The target is an HTH araC/xylS-type domain-containing protein from Eubacteriales.

Target sequence: MEWLDKMNDAIRYIENHIEEKIDFTTVAHIACCSLSRFQRMFTFVTDITIAEYVRCRRMSLSACELLNSDIKIIELAIKYGYESPEAFTREFQAFHGVSPTSVRKLGIHNNFPPISFEITINGGNFNM

Starting minibinder sequence: PPPGEIEWFELTVFFNFLGRSYTLYVFLPDARLATRAILRRRLEEEARKIIERERPKMSPDELRRLARLAKRGIDLALEKFDQ

Nothing was measured in the lab, so every structure and outcome here is a computed prediction.

## Mutant 1: Phe14→Tyr

Phe14, in the binder's first strand, paired backbone to backbone with the target's Glu118. Adding a hydroxyl to its ring neither helped nor hurt predicted binding. Tyrosine kept the pairing, as might be expected of a similar aromatic residue, and the starting design remained the parent.

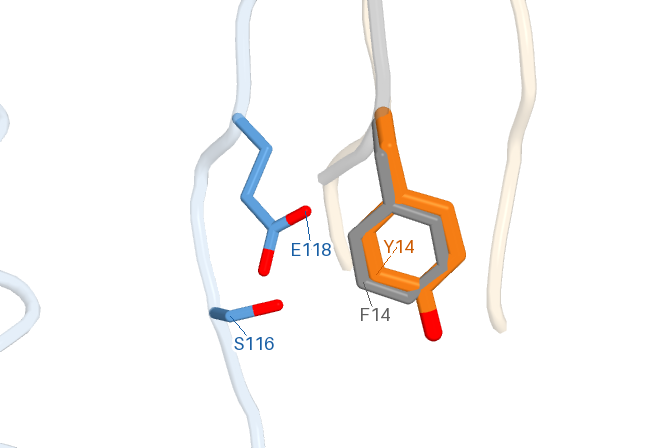
Phe14→Tyr near the target's Ser116 and Glu118, with the old side chain gray, the new one orange and target residues blue. Throughout, dashed lines are the polar contacts of just the one model drawn; the text counts only contacts that most of the models share.

## Mutant 2: Phe14→Arg

The same position next received arginine, putting a positive charge opposite the target's Glu118. Predicted affinity diminished sharply versus the parent, and no reliable complex emerged. Despite the nearby acid, a flexible, charged chain was apparently a poor substitute for a hydrophobic ring. The mutation was dropped.

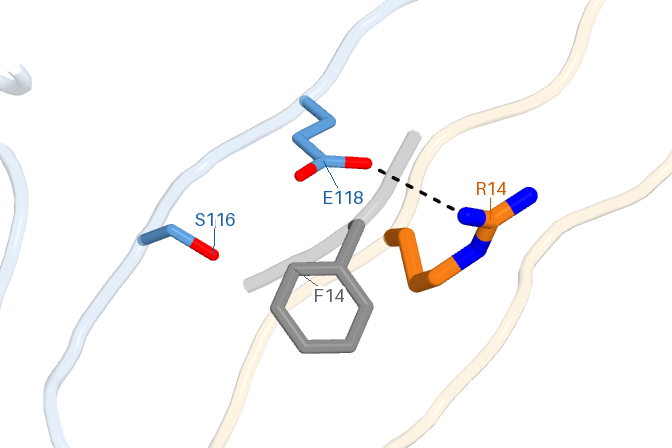
Phe14→Arg with the target's Ser116 and Glu118.

## Mutant 3: Glu5→Asp, Ile6→Lys, Thr35→Asn

All three lay in binder loops. Glu5 grazed the target's Asn125 and Asn127, Ile6 grazed Gly124 through Phe126, and Thr35 had no steady partner. Next to the parent, this mutant was predicted to bind better, and it became the new parent.

Lys6 packed against the target's Gly123 and Gly124, and the binder's Glu7 gained backbone hydrogen bonds to Gly124 and Asn125. Asp5 and Asn35 contributed little or no contact. Closer pairing with the target's tail may explain the gain, though no single mutation can be credited.

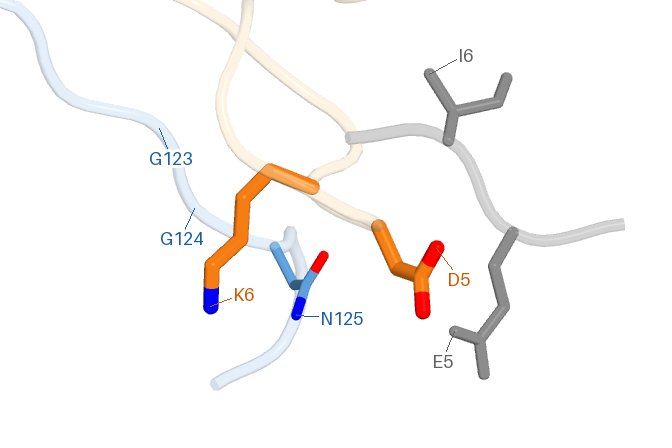
Ile6→Lys and Glu5→Asp beside the target's Gly123, Gly124 and Asn125, with the old binder laid onto the new pose.

## Mutant 4: Trp8→Thr, Phe15→Leu, Asn16→Lys

Loop residue Trp8 lay along the target's Gly123 through Phe126, hydrogen bonding to Gly124. In the first strand, Phe15 rested on the target's Phe117, while Asn16 touched Ile115 and hydrogen bonded to the Ser116 backbone. The mutant's predicted affinity sank far below the parent's, and it was discarded. With no credible pose to inspect, the loss could reflect the missing aromatic surfaces, the missing amide, or both.

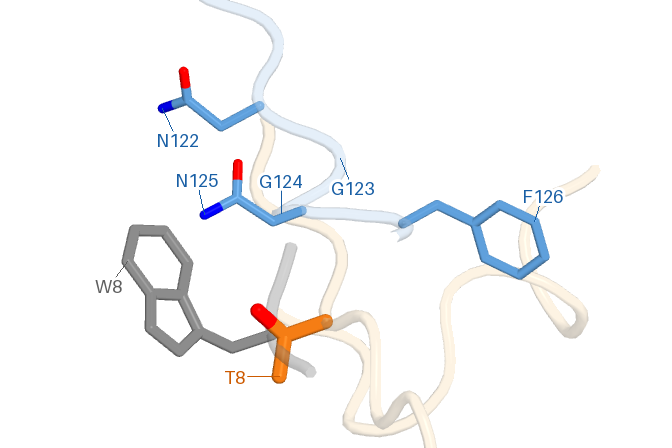
Trp8→Thr with the target's Asn122 through Phe126.

## Mutant 5: Phe14→Arg, Asn16→Trp, Gly19→Met

Phe14 now packed on the target's Ser116 as well as pairing with Glu118. Asn16 met Ile115 and Ser116, and loop residue Gly19 skimmed the target's Asn111 through Pro113. The binder's modelled hold was much weaker, with no dependable pose, so the parent stayed. Arg14 had been damaging alone and could account for this, leaving the other two mutations unjudged.

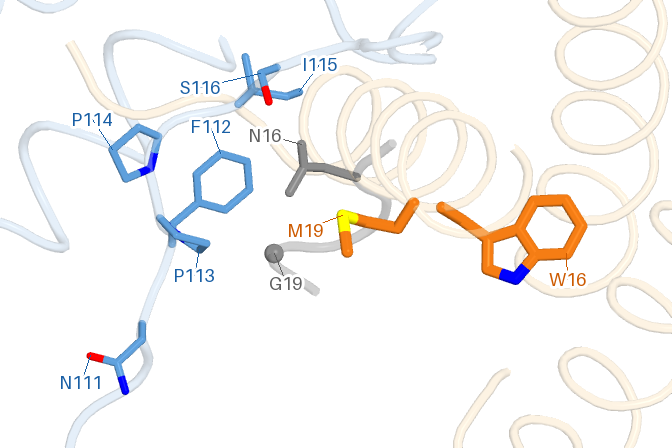
Asn16→Trp and Gly19→Met near the target's Asn111 through Ser116, with the mutant laid onto the parent's pose.

## Mutant 6: Leu11→Lys

Leu11 projected from the first strand onto the target's Ile121. Lysine left the predicted hold far looser, and the complex could not be modelled with confidence. The likely cost was forcing a charge into a hydrophobic contact, where it would have to shed water without compensation. Leucine was kept.

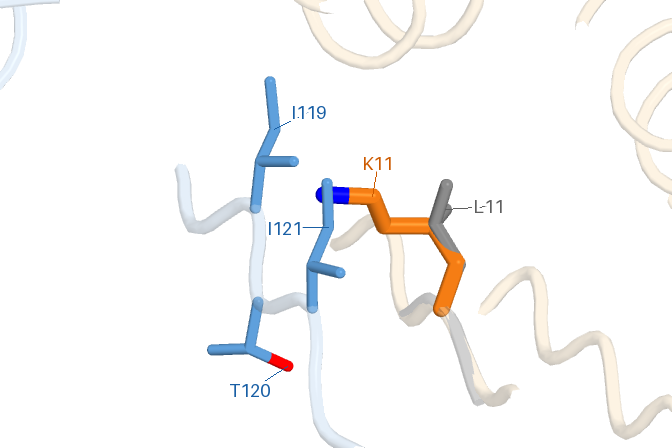
Leu11→Lys by the target's Ile119, Thr120 and Ile121, with the mutant laid onto the parent's pose.

## Mutant 7: Lys80→Leu

Lys80, late in the binder's second helix, lay against the target's Met1, Ile119 and Ile121. Substituting leucine hurt predicted binding. Leu80 touched the same residues, and the binder's Arg68 even gained a salt bridge to the target's Asp47, so the contacts did not explain the loss. Lysine stayed, despite its hydrophobic neighbours.

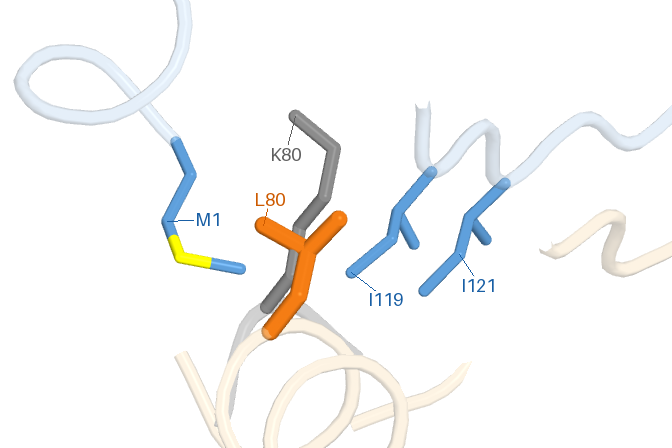
Lys80→Leu with the target's Met1, Ile119 and Ile121.

## Mutant 8: Phe14→Ser, Leu18→Met, Leu76→Tyr

Phe14 met the target's Ser116 and Glu118, and loop residue Leu18 brushed Phe112. Leu76, in the second helix, sat on the target's Met1, Trp3 and Phe117. Predicted affinity fell steeply, no convincing pose was found, and the mutant was set aside. Serine removed hydrophobic bulk from the strand, while tyrosine may have crowded the helix contact, and either could have been responsible.

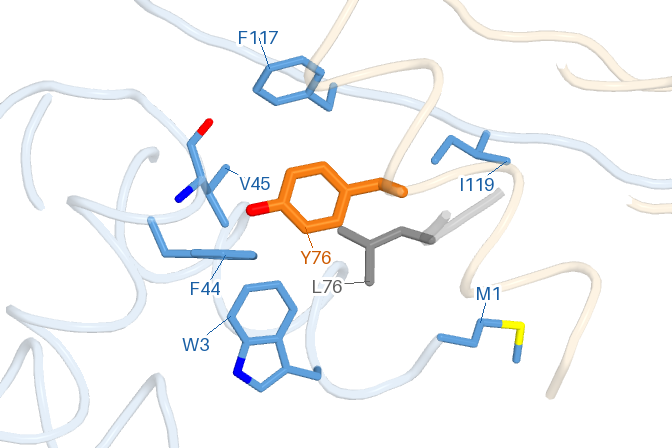
Leu76→Tyr among the target's Met1, Trp3, Phe44, Val45, Phe117 and Ile119.

## Mutant 9: Arg72→Gly

From the second helix, Arg72 packed on the target's Phe44 and hydrogen bonded to its backbone. Next to the parent, the glycine mutant was predicted to bind much worse. Gly72 only grazed the target's Val45 and Phe117, and neighbouring contacts shifted, with the binder's Arg65 losing its salt bridge to the target's Asp47 and Arg64 gaining one. Removing the side chain probably cost the packing on Phe44, and glycine may also have loosened the helix. Arginine was retained.

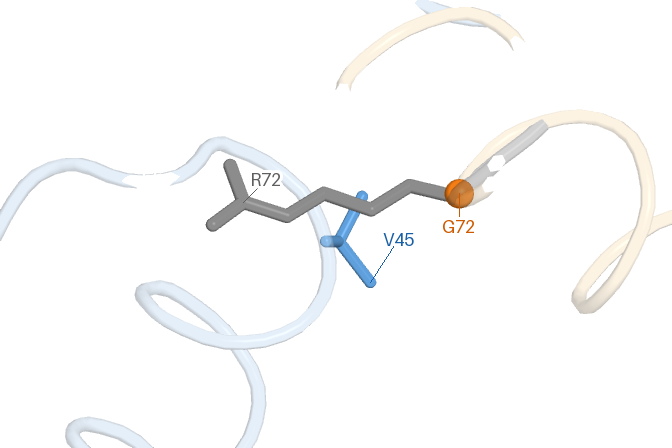
Arg72→Gly near the target's Val45, with the old binder laid onto the new pose.

## Mutant 10: Gly73→Trp

Gly73, the next residue along the helix, made only glancing contact with the target's Phe117 and Ile119. With tryptophan there, predicted affinity rose far above the parent's, and this mutant became the parent.

Trp73 packed against the target's Leu4, Val45, Phe117 and Ile119 and hydrogen bonded to the Val45 backbone. The indole appeared to fill a hydrophobic hollow that glycine had left empty, with its NH supplying a polar anchor. Along the helix, the binder's Arg65, Leu76 and Glu79 gained contacts with the target's Asp47, Phe44 and Met1, respectively. The gain came even though the binder's Glu7 lost its backbone bonds to the target's tail.

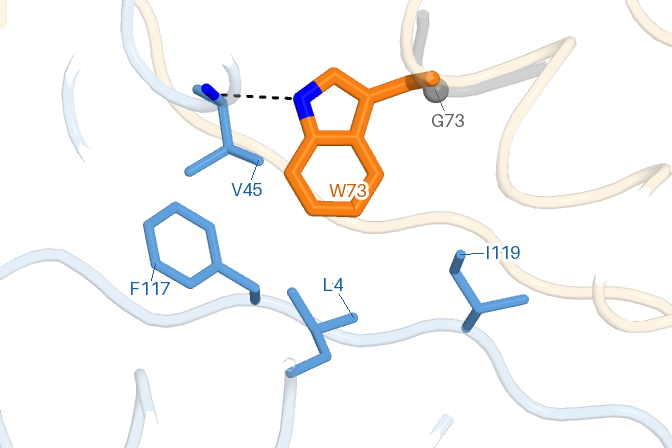
Gly73→Trp with the target's Leu4, Val45, Phe117 and Ile119.

## Mutant 11: Pro2→Leu, Phe9→Met, Arg72→Ile

Pro2, near the binder's N terminus, had no steady partner. Phe9 in the first strand packed on the target's Ile121, and Arg72 held Phe44. The modelled hold was essentially unchanged, and so was the parent.

Leu2 stayed clear of the target, Met9 touched it lightly, and the binder's Glu7 regained its bonds to the tail. Ile72 still packed on the target's Phe44 without the hydrogen bond, suggesting that this bond was dispensable, at least with Trp73 present.

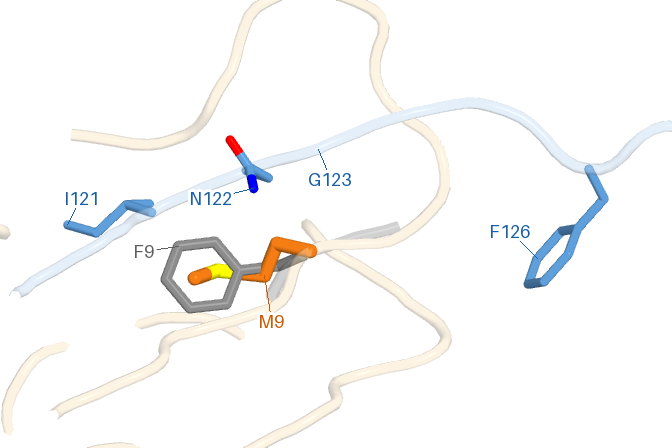
Phe9→Met near the target's Ile121, Asn122, Gly123 and Phe126.

## Mutant 12: Pro3→Ile, Leu76→Arg, Phe81→Leu

Loop residue Pro3 grazed the target's Gly124. In the second helix, Leu76 packed on the target's Met1, Trp3 and Phe44, and Phe81 on Ile121. These mutations left the predicted hold much looser and were rejected.

Ile3 remained peripheral, and Leu81 kept the target's Ile121 while adding Phe126. Arg76, however, only skimmed Trp3, Phe44 and Ile119, and the binder's Glu79 and Lys80 lost the target's Met1. A charge on this hydrophobic patch was the likeliest cause, although it was not tested alone.

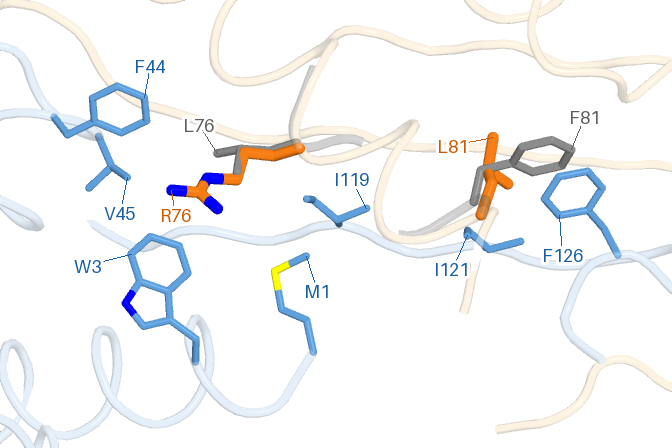
Leu76→Arg and Phe81→Leu with the target's Met1, Trp3, Phe44, Val45, Ile119, Ile121 and Phe126.

## Mutant 13: Leu18→Ile

Leu18, in the loop after the first strand, brushed the target's Phe112. Its isomer neither helped nor hurt predicted binding. Ile18 made only faint contact with the target's Ile48 and Phe112, probably too little for its shape to matter. The parent stayed.

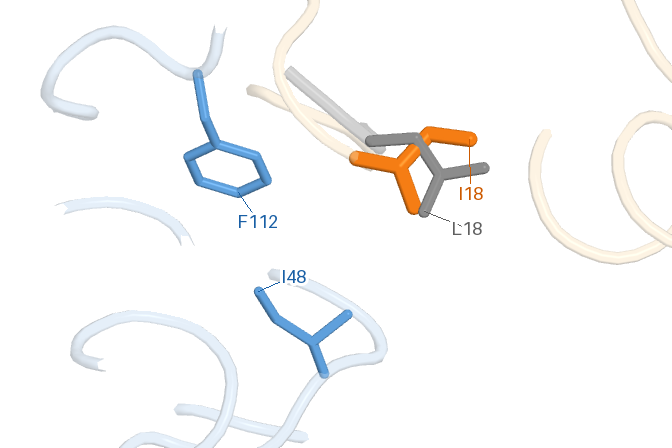
Leu18→Ile near the target's Ile48 and Phe112.

## Mutant 14: Lys6→Ile, Leu11→Ile, Phe14→Leu

Lys6 touched the target's Gly123, Leu11 its Ile121, and Phe14 its Ser116 and Glu118. Predicted affinity was retained, and the parent was not replaced. Ile6 reached the target's Gly123 and Gly124, Ile11 kept Ile121, and Leu14 kept both packing and pairing with Glu118. Both strand positions seemed to accept other sizeable hydrophobic residues, and position 14 did not require a ring.

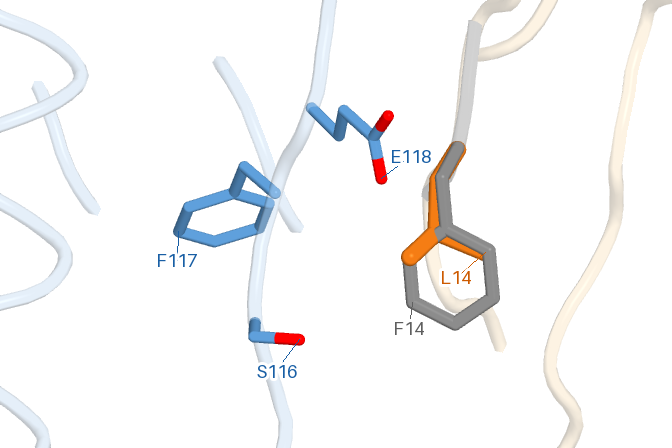
Phe14→Leu with the target's Ser116, Phe117 and Glu118.

## Mutant 15: Phe14→Pro, Arg65→Phe, Arg72→Asn

Phe14 paired with the target's Glu118. In the second helix, Arg65 made a salt bridge and a hydrogen bond to the target's Asp47, and Arg72 held Phe44. This mutant was predicted to bind far worse than the parent and was dropped.

Pro14, lacking a backbone NH, lost the strand pairing, and Phe65 scarcely reached the target's Asp47. Asn72 preserved both packing and hydrogen bonding to Phe44, which pointed to the other two mutations without separating them.

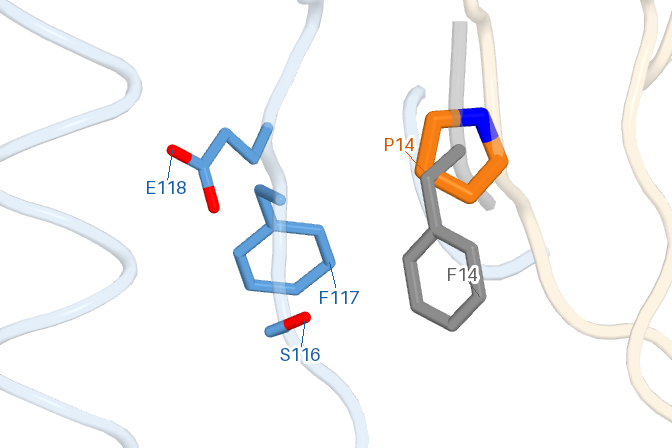
Phe14→Pro with the target's Ser116, Phe117 and Glu118.

## Mutant 16: Thr12→Arg

Thr12, in the first strand, paired backbone to backbone with the target's Thr120. With arginine, predicted affinity stayed about level, and the parent stood. The pairing survived, and the side chain presumably pointed toward solvent, where a charge costs little.

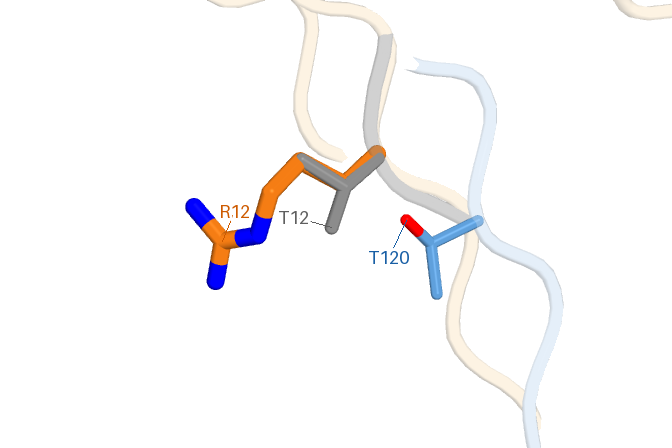
Thr12→Arg with the target's Thr120.

## Mutant 17: Phe14→Tyr

Tyrosine was tried again, now alongside Trp73, replacing the ring that lay on the target's Ser116 and Glu118. The modelled hold was unchanged. Tyr14 reproduced the packing and backbone pairing, its hydroxyl apparently adding nothing, and phenylalanine stayed.

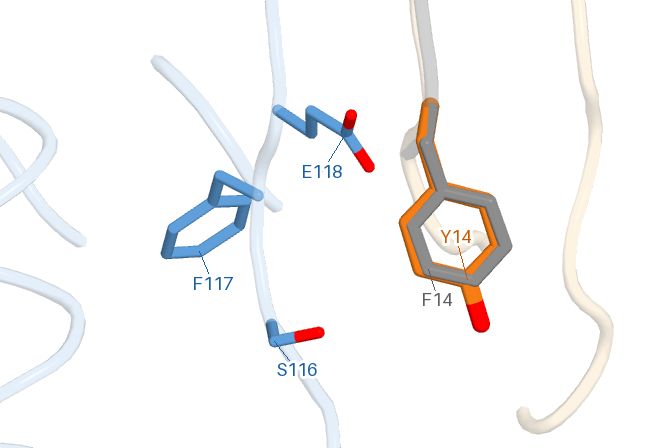
Phe14→Tyr with the target's Ser116, Phe117 and Glu118.

## Mutant 18: Leu18→Asp, Pro56→Ser, Ala77→Gly

Leu18 brushed the target's Phe112, Pro56 in the first helix had no steady partner, and Ala77 in the second packed on the target's Ile119. The mutations left the predicted hold about as it was and were not adopted.

Asp18 remained marginal, Ser56 stayed off the interface, and Gly77 only grazed the target's Ile119. The binder's Phe17 and Leu76 lost some packing while its Trp8 gained some, so small shifts may have offset one another.

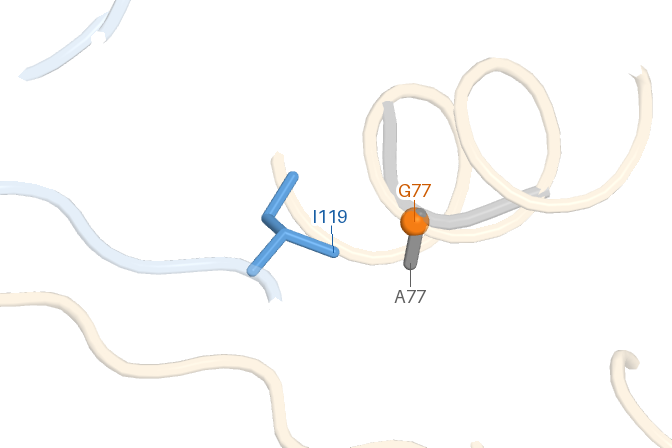
Ala77→Gly with the target's Ile119.

## Mutant 19: Trp8→Asn

Trp8 packed on the target's Asn122 and Gly123 and paired with the Gly124 backbone. Asparagine neither helped nor hurt predicted binding, so the parent was kept. Asn8 made only light contact, and the binder's Lys6 and Glu10 lost interactions with the target's Gly123 and Asn122. With Trp73 in place, this end of the interface seemed to matter little.

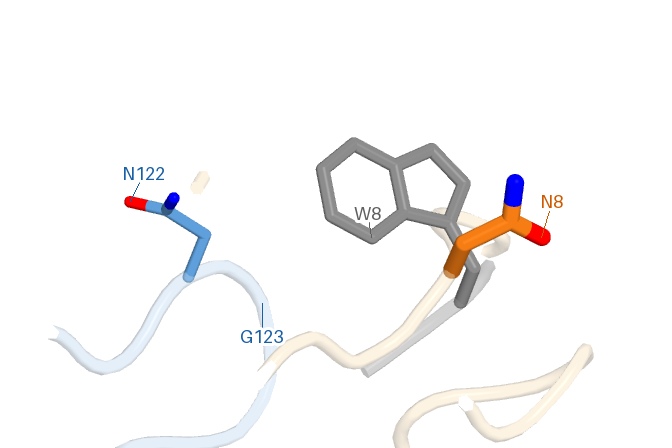
Trp8→Asn near the target's Asn122 and Gly123.

## What the target wants

The best design was mutant 10, carrying Glu5→Asp, Ile6→Lys, Thr35→Asn and Gly73→Trp. It was predicted to bind far better than the starting design, through a confidently modelled interface.

Final sequence: PPPGDKEWFELTVFFNFLGRSYTLYVFLPDARLANRAILRRRLEEEARKIIERERPKMSPDELRRLARLAKRWIDLALEKFDQ

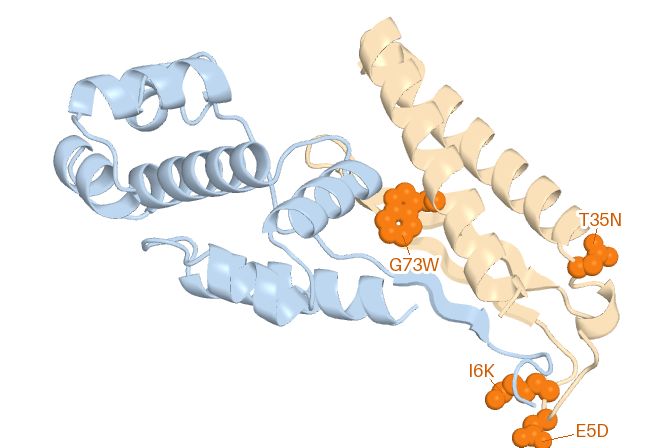
The final complex, with the target pale blue, the binder pale orange and side chains that differ from the start as orange spheres.

The predictions favored a binder strand paired with the target's strand at Glu118, Thr120 and Asn122, and a helix covering the hydrophobic surface beside it. The clearest gain came from tryptophan at binder position 73, nestled among the target's Leu4, Val45, Phe117 and Ile119.

On the binder's strand, they favored leucine or isoleucine at 11, against the target's Ile121, and phenylalanine, tyrosine or leucine at 14. On the helix, they favored a side chain at 72 able to pack on the target's Phe44, and lysine over leucine at 80. Leu76 on the target's Met1, Trp3 and Phe44, and Arg65 facing its Asp47, also looked worth keeping, as did the binder's Phe15 and Asn16, though these were changed only in combinations. Binder positions 8, 12 and 18 tolerated very different residues once Trp73 was present.

The predictions argued against lysine at binder position 11, arginine at 14 and glycine at 72. Less directly, they disfavored serine or proline at 14 and arginine or tyrosine at 76.